# Designing a minibinder against an *E. coli* carbohydrate kinase family protein

The target is a carbohydrate kinase family protein from *Escherichia coli*; the sequence shown may be one domain of it.

Target sequence: MKKFDVAALGSGNIDIFLSIPSLPTRGGKVVGTRLGEQAGGTVANSACAMGQLGLNVVSVSCVGNDHSASIILDGFKKYHVNCDFVQVIPELIANTAIIFIDELGEKTLVYSPGRYHEWDKDKALQAIAQSRYYYTMPANIEKFRMLAESSLTTSKKFHKYDYYK

The binder is a minibinder of 84 residues.

Starting design: GVNFDQPIGIPLFNEDGELKAYLTLERIGKKKYRAKAYVKDADSDDDDEEEEEVDLDDVDDDEREVEFKATEVLVKMLKKVMKR

Co-folded model of the target and the binder:
Amino acid sequence: MKKFDVAALGSGNIDIFLSIPSLPTRGGKVVGTRLGEQAGGTVANSACAMGQLGLNVVSVSCVGNDHSASIILDGFKKYHVNCDFVQVIPELIANTAIIFIDELGEKTLVYSPGRYHEWDKDKALQAIAQSRYYYTMPANIEKFRMLAESSLTTSKKFHKYDYYK
Amino acid sequence: GVNFDQPIGIPLFNEDGELKAYLTLERIGKKKYRAKAYVKDADSDDDDEEEEEVDLDDVDDDEREVEFKATEVLVKMLKKVMKR
């Protein structure tokens, strides 16, 4: 019997929401209001939904030791996502989406990818071995080169639907 | 922005790397989605396929809430697949 139903392989993102009157012109300035921050990312969001709905899900991801990391981990805790295989990397900068919401409700996004960090391959394989299923996004495949080639080919086939790179 | 105007795909693999299921969520309207689940682990040559249209008009206009609620529908289909 497997300990987990699903291993979700992929780092969490941070979404930062700002209310603005309008986008600034090039070189210009506007005054905005911070609406909040939220854990995001396709792998993390689906893992949280799995935990919310009663699946035994484990995250295989990397977080830093900053405020963004605490938001991501608090999200996992809130939705009962197991964090035993989350690796803390003190200088890691999470993938960040900065979302501007103007007075008409229109959203503009600036995506700031984090830094590459080498994940512990042995721990990732341990999580996979303890799980009935696993999934990841094709953008993470180079970090999980231990994945079988058929998984790699299939993951690339399905990855076109991921907006949270 | 953060939106669902393109489909979300979740390919599920067993520990040997074999694809066992594939789930997608495709936006087909403002708060309307098409969720599909394909199961490859059927005993016959016929693939099991389930499809559901999801109407989230009663969810608040917060796109984060709409996105999470749409994802929960996809996960409910996953739970049905995993019971097989």

Every structure and every binding outcome described here was computed with a model, not measured in a laboratory.

## The helix and the first strand

The first design carried two mutations, K20R on strand 2 of the binder and T71S on its helix 1. The pair was predicted to associate with the target less readily than the starting design, which remained the current lead. R20 still packed against the target's Y133, as K20 had. The helix changed more: T71 had rested on the target's S46 and A49, whereas S71 made only a marginal approach to A49. The whole pose moved slightly, and the binder's K76 lost its packing on L53. Serine lacks threonine's methyl group, so a loss of nonpolar contact at position 71 may have contributed, although the two mutations were not separated.

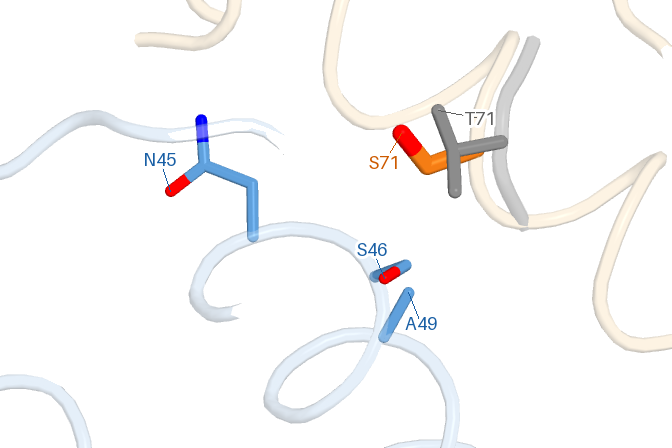
Close-up of T71S near the target's N45, S46 and A49, with the old side chain in gray, the new one in orange and the target's residues in blue. In every panel, a dashed line is a polar contact in that particular model; only those that persist from model to model count as bonds in the text.

The next design combined P11L, on strand 1, with E18D, in the loop that follows it. For the binder in complex with the target, this was modelled as an affinity-enhancing change, and the design became the current lead. P11 had only grazed Y134, Y135 and T136 of the target. L11 formed a backbone-to-backbone hydrogen bond with T136, and its side chain packed on P138, I141 and F158. Nearby, F13 reached I141, N14 reached Y133, and E15 gained a backbone pairing with R132, while T71 lost A49 and M82 lost R132. Residue 18 had no steady contact in either form. The likeliest reason for the gain is that leucine placed a flexible nonpolar side chain among nonpolar neighbors, though E18D was never tested apart from it.

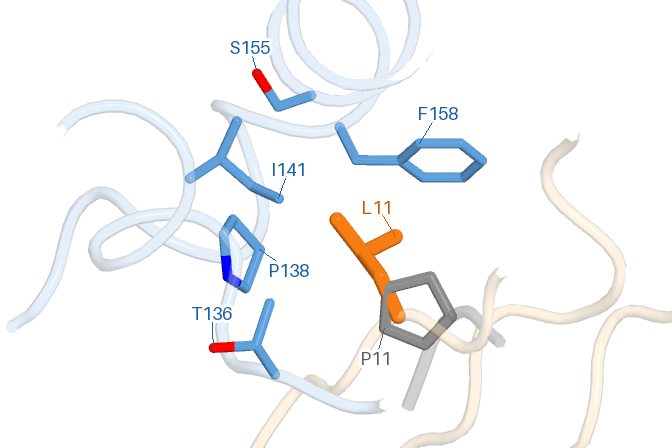
Close-up of P11L with the target's T136, P138, I141, S155 and F158.

R64H and M82I, both on the helix, were then introduced into this lead. Binding to the target was predicted to stay about where it was, and the lead was kept. R64 had packed on F17 and Q38 of the target and hydrogen-bonded to Q38; H64 kept both interactions with Q38 but gave up F17. At the far end of the helix, M82 had packed on D5, V6, L55 and Y133. I82 held on to L55 and Y133, and its backbone hydrogen-bonded to R132. Isoleucine is still nonpolar, which may be why the nonpolar part of this contact largely survived.

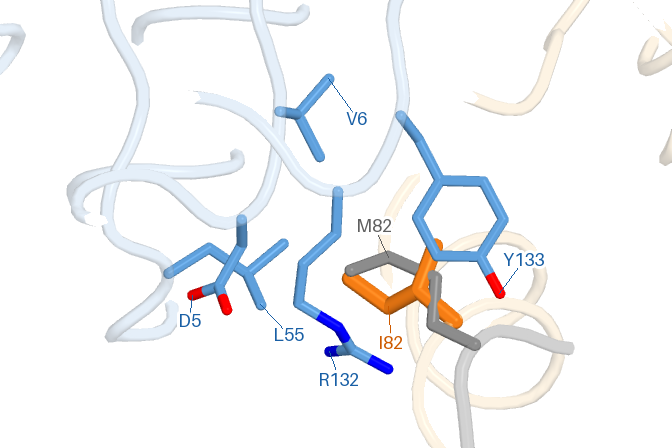
Close-up of M82I with the target's D5, V6, L55, R132 and Y133.

M82I appeared again in the following design, this time with I8V on strand 1. Together they left the binder a weaker one by prediction, and the lead did not change. Position 82 showed the same contacts as in the previous design. V8 packed on the target's T42, just as I8 had, but the pose shifted and F13 lost its packing on T154, a helix residue of the target. Valine is smaller than isoleucine and offers less nonpolar surface, which may have mattered, yet the contacts at position 8 itself do not show a loss.

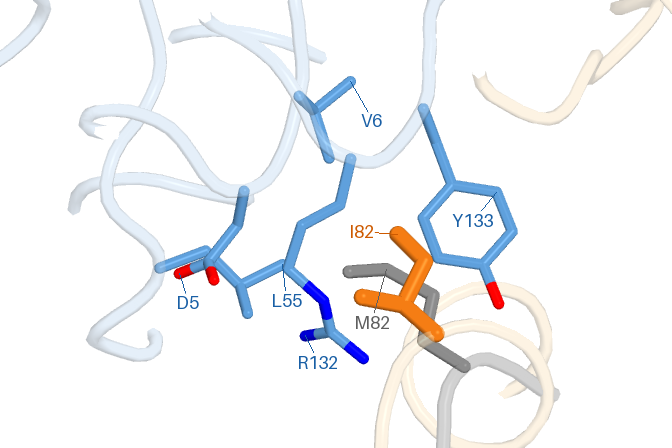
Close-up of M82I, from the design that also carried I8V, with the target's D5, V6, L55, R132 and Y133.

## The tyrosine-rich surface and the helix ends

L12S and Y22V altered two neighboring strands of the binder. Due to these mutations, the interaction was predicted to be undermined, so the lead stood. L12 had packed on Y133 and Y135 of the target; S12 kept only Y133. Y22 had packed on F158 and Y161, and V22 kept only Y161. The pose shifted, costing L11 both its backbone pairing with T136 and its packing on P138, and costing F4 its contact with L109. New contacts arose from I8 to Y135, from I10 to M50 and from the backbone of G9 to T136, evidently without making up the difference. Serine is small and polar, and so a poor substitute for leucine against aromatic rings, but Y22V may have done equal harm.

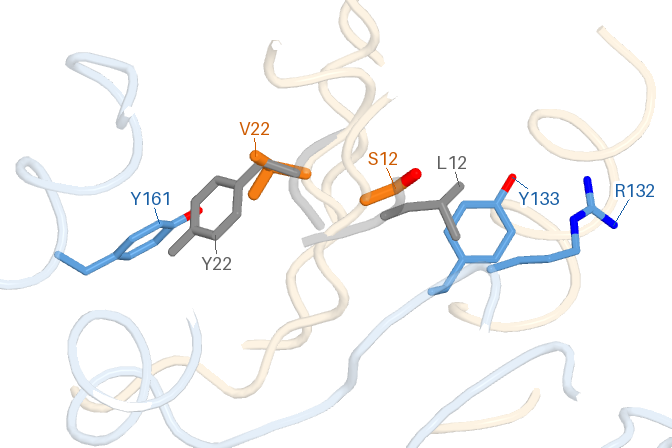
Close-up of L12S and Y22V with the target's R132, Y133 and Y161, the old binder laid onto the new pose.

The next design paired L12V with M82W. With both made, binding to the target was predicted to go down by a large margin, and the lead was retained. V12 packed on Y133 but not on Y135. W82 kept V6, L55 and Y133, lost D5 and gained a backbone hydrogen bond to R132. Elsewhere, the pose shift gave E67 a hydrogen bond to N45, D61 a backbone hydrogen bond to K107, and T71 a contact with A49. In exchange, F13 lost T154, and E63 lost both its packing on K107 and its salt bridge with it. Losing that attraction between opposite charges may explain part of the drop; which mutation caused it cannot be told.

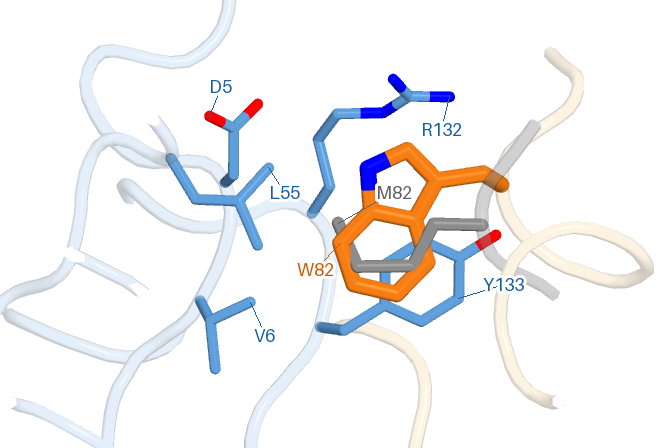
Close-up of M82W with the target's D5, V6, L55, R132 and Y133.

F68W and K79Y, both on the helix, came next. This variant was expected to associate less readily than the current lead, which was therefore kept. F68 had been buried against C48, A49, Q52 and Y79 of the target, but W68 had no steady contact at all. K79 had hydrogen-bonded to the backbone of L53 and packed on L55; Y79 of the binder kept only the packing. The shifted pose also cost F13 its contact with T154, E63 its packing on K107 and E72 its packing on L53. Tryptophan is bulkier than phenylalanine, and the site may not have had room for it.

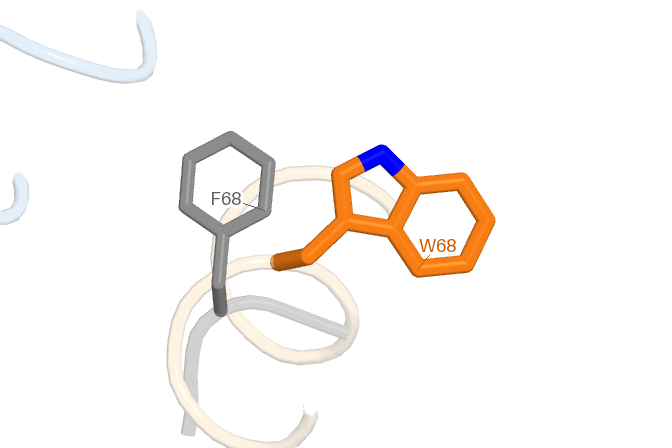
Close-up of F68W, the old binder laid onto the new pose, with no target residue close enough to be drawn.

## The outer strands

The next design joined K40F, on strand 3, to R64H on the helix. It was predicted to be an affinity-enhancing change, and it became the current lead. K40 had touched nothing steadily, whereas F40 packed on K157 and Y161, both in helices of the target. Around it, Y38 came to pack on Y161, and D47 on strand 4 formed a hydrogen bond to the same tyrosine. H64 packed on Q38 but lost the hydrogen bond and the contact with F17, while T71 regained A49. An aromatic ring suits the neighborhood of Y161, which probably favored K40F. R64H had made little difference in its earlier pairing, but its share here was not isolated.

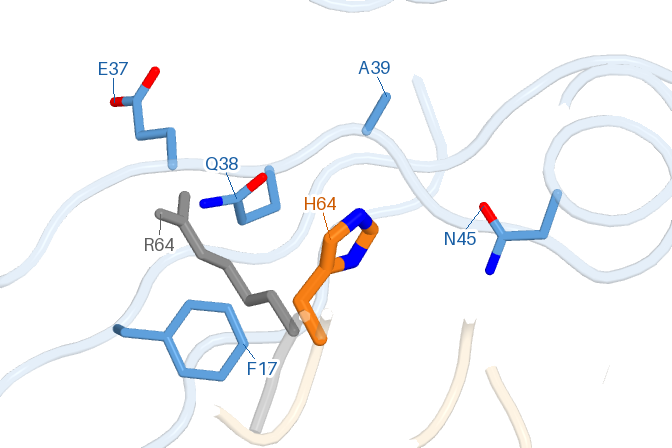
Close-up of R64H with the target's F17, E37, Q38, A39 and N45.

G9V, on strand 1, and Y22M, on strand 2, were then tried on the new lead. Binding to the target was predicted to get worse, and the lead was unchanged. G9 had only brushed T42, M137 and P138, while V9 packed on P138 and Y164. M22 kept Y161 but lost F158. Elsewhere I10 gained T42 and L12 gained Y135. Methionine has no aromatic ring, which may have weakened the contact at position 22, but the contacts taken together do not fully explain the decline.

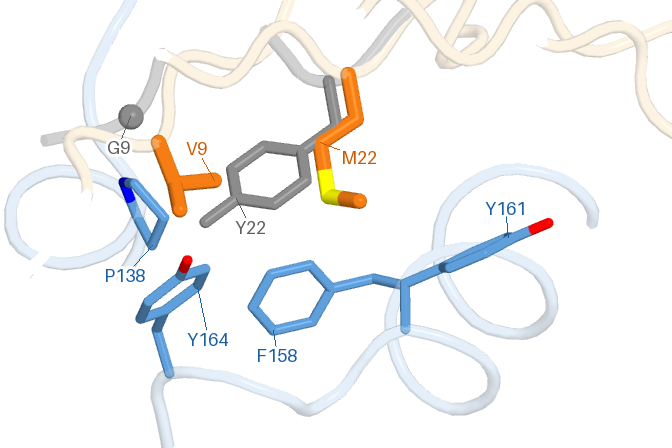
Close-up of G9V and Y22M with the target's P138, F158, Y161 and Y164.

D47F and F68L followed. They left the binder weaker by prediction, so the lead was kept. F47 packed on Y161 in place of D47's hydrogen bond, while Y38 lost its contact with Y161 and F40 its contact with K157. On the helix, L68 still packed on A49 and Y79 of the target but no longer reached C48 or Q52. Leucine is smaller than phenylalanine and has no ring, which may account for the thinner contact there. How the cost divided between the two positions is unknown.

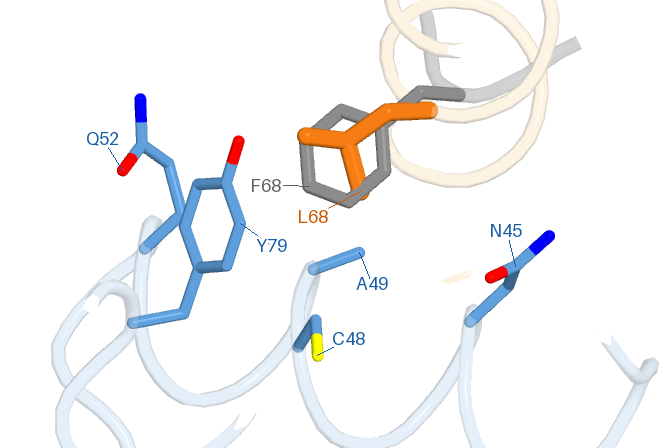
Close-up of F68L with the target's N45, C48, A49, Q52 and Y79.

L12M was next combined with D47W. The interaction was predicted to be badly undermined, and the lead stood. M12 packed on Y133, as L12 had, and also on Y135, so the trouble was not visible at that position. W47 scarcely met Y161, where D47 had hydrogen-bonded. Y38 again lost Y161 and F40 again lost K157, while G17 lost its backbone hydrogen bond to S150; V2 gained L109. Replacing a small acidic side chain with a large, mostly nonpolar one may have disturbed this edge of the interface.

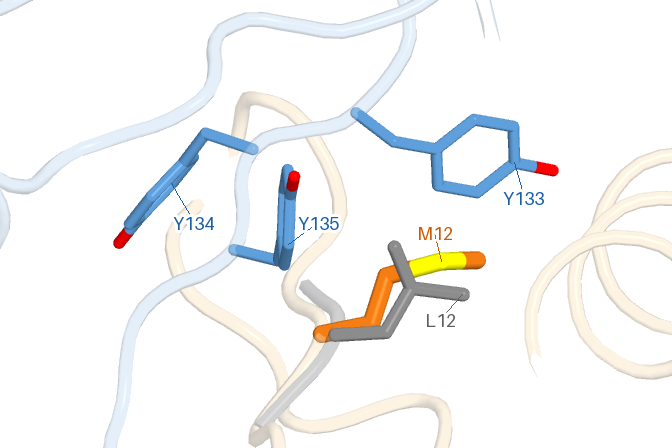
Close-up of L12M with the target's Y133, Y134 and Y135.

## Helix core, loop and strand edges

F68L returned, now alongside D18S in the loop. With these two mutations, binding was predicted to go down sharply, and the lead was unchanged. This time L68 had no steady contact with the target. Position 18 mattered little by contact: D18 had skimmed S150, and S18 skimmed T154. N14 lost Y133, G17 lost its backbone hydrogen bond to S150, and E63 lost its salt bridge with K107. The smaller leucine may have anchored the helix less firmly, though D18S cannot be excluded as a contributor.

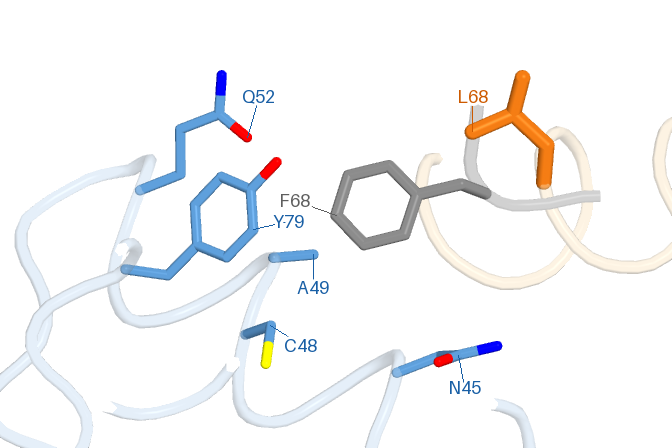
Close-up of F68L, from the design that also carried D18S, with the target's N45, C48, A49, Q52 and Y79.

I8V was also revisited, with L78Q on the helix. The variant was predicted to associate far less readily than the current lead, which was kept. V8 again packed on T42, as I8 did. L78 had packed on M50, but Q78 lay only at the margin of M50 and L55. L11 gained I141 and L12 gained Y135, while G17 lost S150. Glutamine's polar side chain is poorly matched to nonpolar M50 and L55, a plausible source of the loss, although I8V was present too.

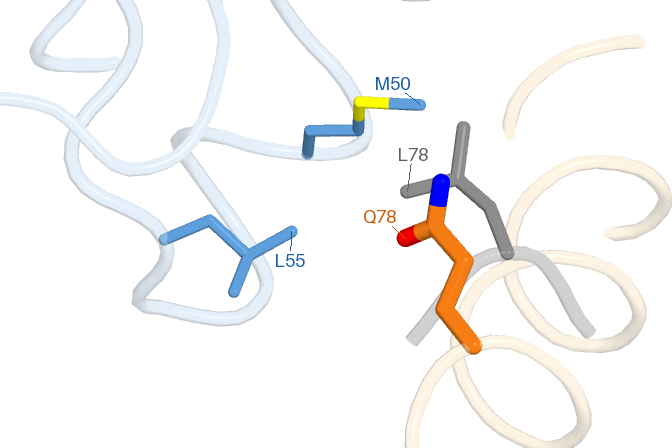
Close-up of L78Q with the target's M50 and L55.

L12M came back with K32T on strand 3. The combination was modelled as an affinity-reducing change, and the lead remained. M12 packed more widely than L12, touching V6, M50, Y133 and Y135. Position 32 had no steady contact before or after. K20 gained Y133 and E67 gained T42, but the pose shift cost G17 its bond to S150, Y38 its packing on Y161 and D47 its hydrogen bond to Y161. The broader reach of M12 therefore did not translate into better predicted binding, and the lost contacts around Y161 offer only a partial explanation.

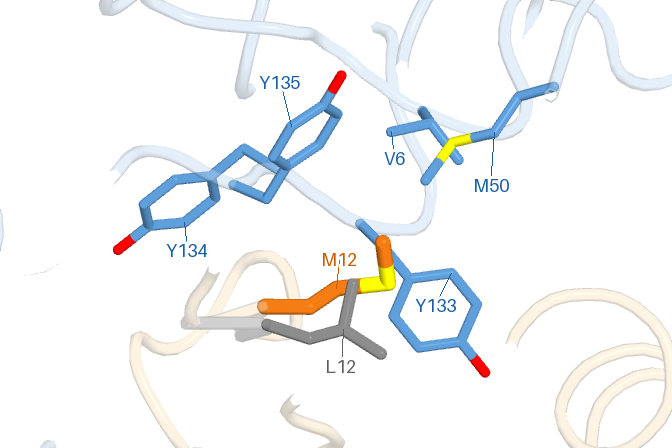
Close-up of L12M, from the design that also carried K32T, with the target's V6, M50, Y133, Y134 and Y135.

G1E, at the start of the chain, was tested with D47E. Binding to the target was predicted to stay about level, and the lead was retained. G1 had only neared T42 and N45, and E1 touched nothing steadily. E47 exchanged the hydrogen bond to Y161 for a salt bridge with K160. L11 gained I141, and G17 lost S150. Glutamate keeps aspartate's negative charge, so its attraction to a lysine may have offset the lost hydrogen bond.

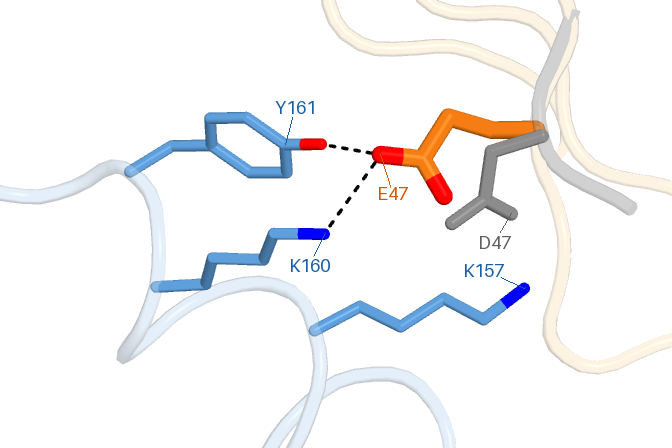
Close-up of D47E with the target's K157, K160 and Y161.

L11V and F13Y changed two residues of strand 1 together. They left the binder a far weaker one by prediction, and the lead stood. In the lead, L11 paired with T136 through its backbone and packed on P138 and F158; F13 paired with Y134 in the same way and packed on Y134 and T154. The model did not settle on a trustworthy placement for the variant, so its new contacts cannot be read. Valine is smaller than leucine and tyrosine adds a polar hydroxyl, but neither can be singled out as the cause.

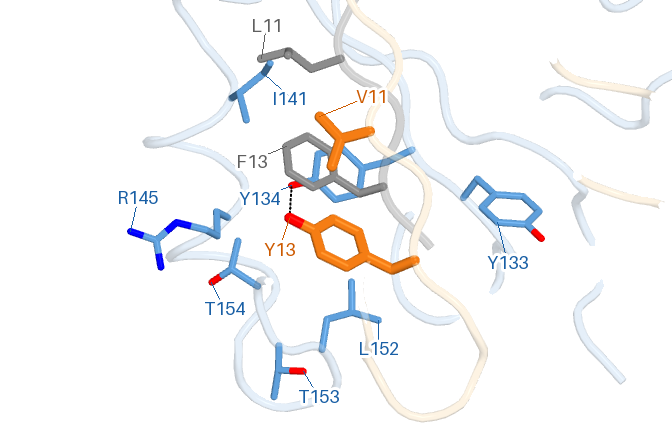
Close-up of L11V and F13Y with the target's Y133, Y134, I141, R145, L152, T153 and T154.

I8F, on strand 1, was paired with V75K, on the helix. The interaction was predicted to be severely undermined, and the lead was kept. I8 had packed on T42, and V75 on A49, M50 and L53. Here too the model gave no reliable placement, so what replaced those contacts is unknown. A charged lysine in a mostly nonpolar patch is a reasonable suspect, but I8F was never tested without it.

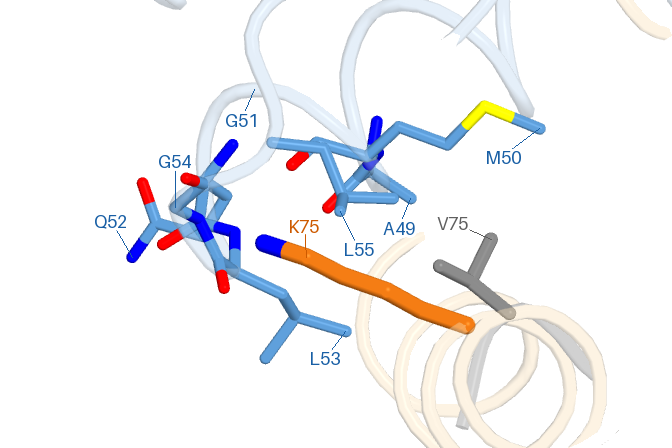
Close-up of V75K with the target's A49, M50, G51, Q52, L53, G54 and L55, the variant laid onto the earlier design's pose.

## The assembled interface

The best design overall was the one that introduced K40F and R64H on top of P11L and E18D. It was predicted to bind far better than the starting design.

Final design: GVNFDQPIGILLFNEDGDLKAYLTLERIGKKKYRAKAYVFDADSDDDDEEEEEVDLDDVDDDEHEVEFKATEVLVKMLKKVMKR

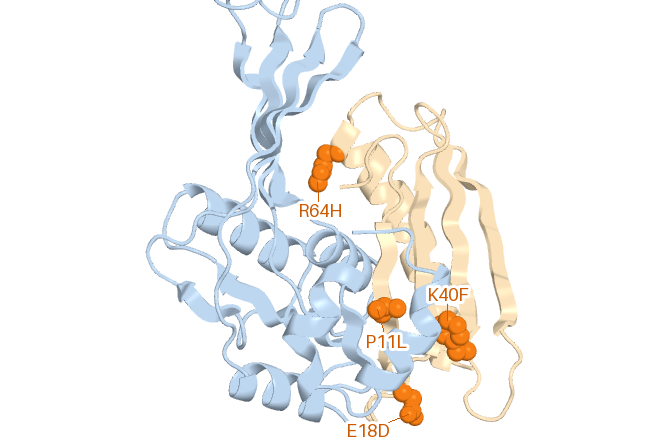
The whole final complex, with the target in pale blue, the binder in pale orange and the side chains that differ from the start as orange spheres.

## What this target wants from a binder

The predictions favor a nonpolar strand 1 laid along the target's strand residues Y133 to T136. Leucine looks best at position 11, in place of proline. At position 12, serine, valine and methionine all appeared in weaker designs, even where methionine touched more of the target. Isoleucine is the safer choice at position 8, and phenylalanine at 13. Each of these judgments rests on paired mutations.

The helix needs a nonpolar face toward A49, M50 and L53. The predictions favor phenylalanine at 68, where leucine and tryptophan both accompanied losses, along with valine at 75 and leucine at 78; polar or charged replacements at these last two are best avoided. Lysine at 79 can hydrogen-bond to the backbone of L53, and glutamate at 63 can pair with K107. Position 82 is less settled: isoleucine accompanied one level result and one loss, and tryptophan a large loss. Histidine at 64 appears acceptable.

Around Y161, aromatic side chains at 22 and 40 suit the site, and an acidic residue at 47 seems preferable to a large aromatic one. The backbone bond from G17 to S150 is a weaker guide, since it vanished from a design that held level as well as from several that declined. More generally, a new contact is no guarantee of better predicted binding if the rest of the pose gives way.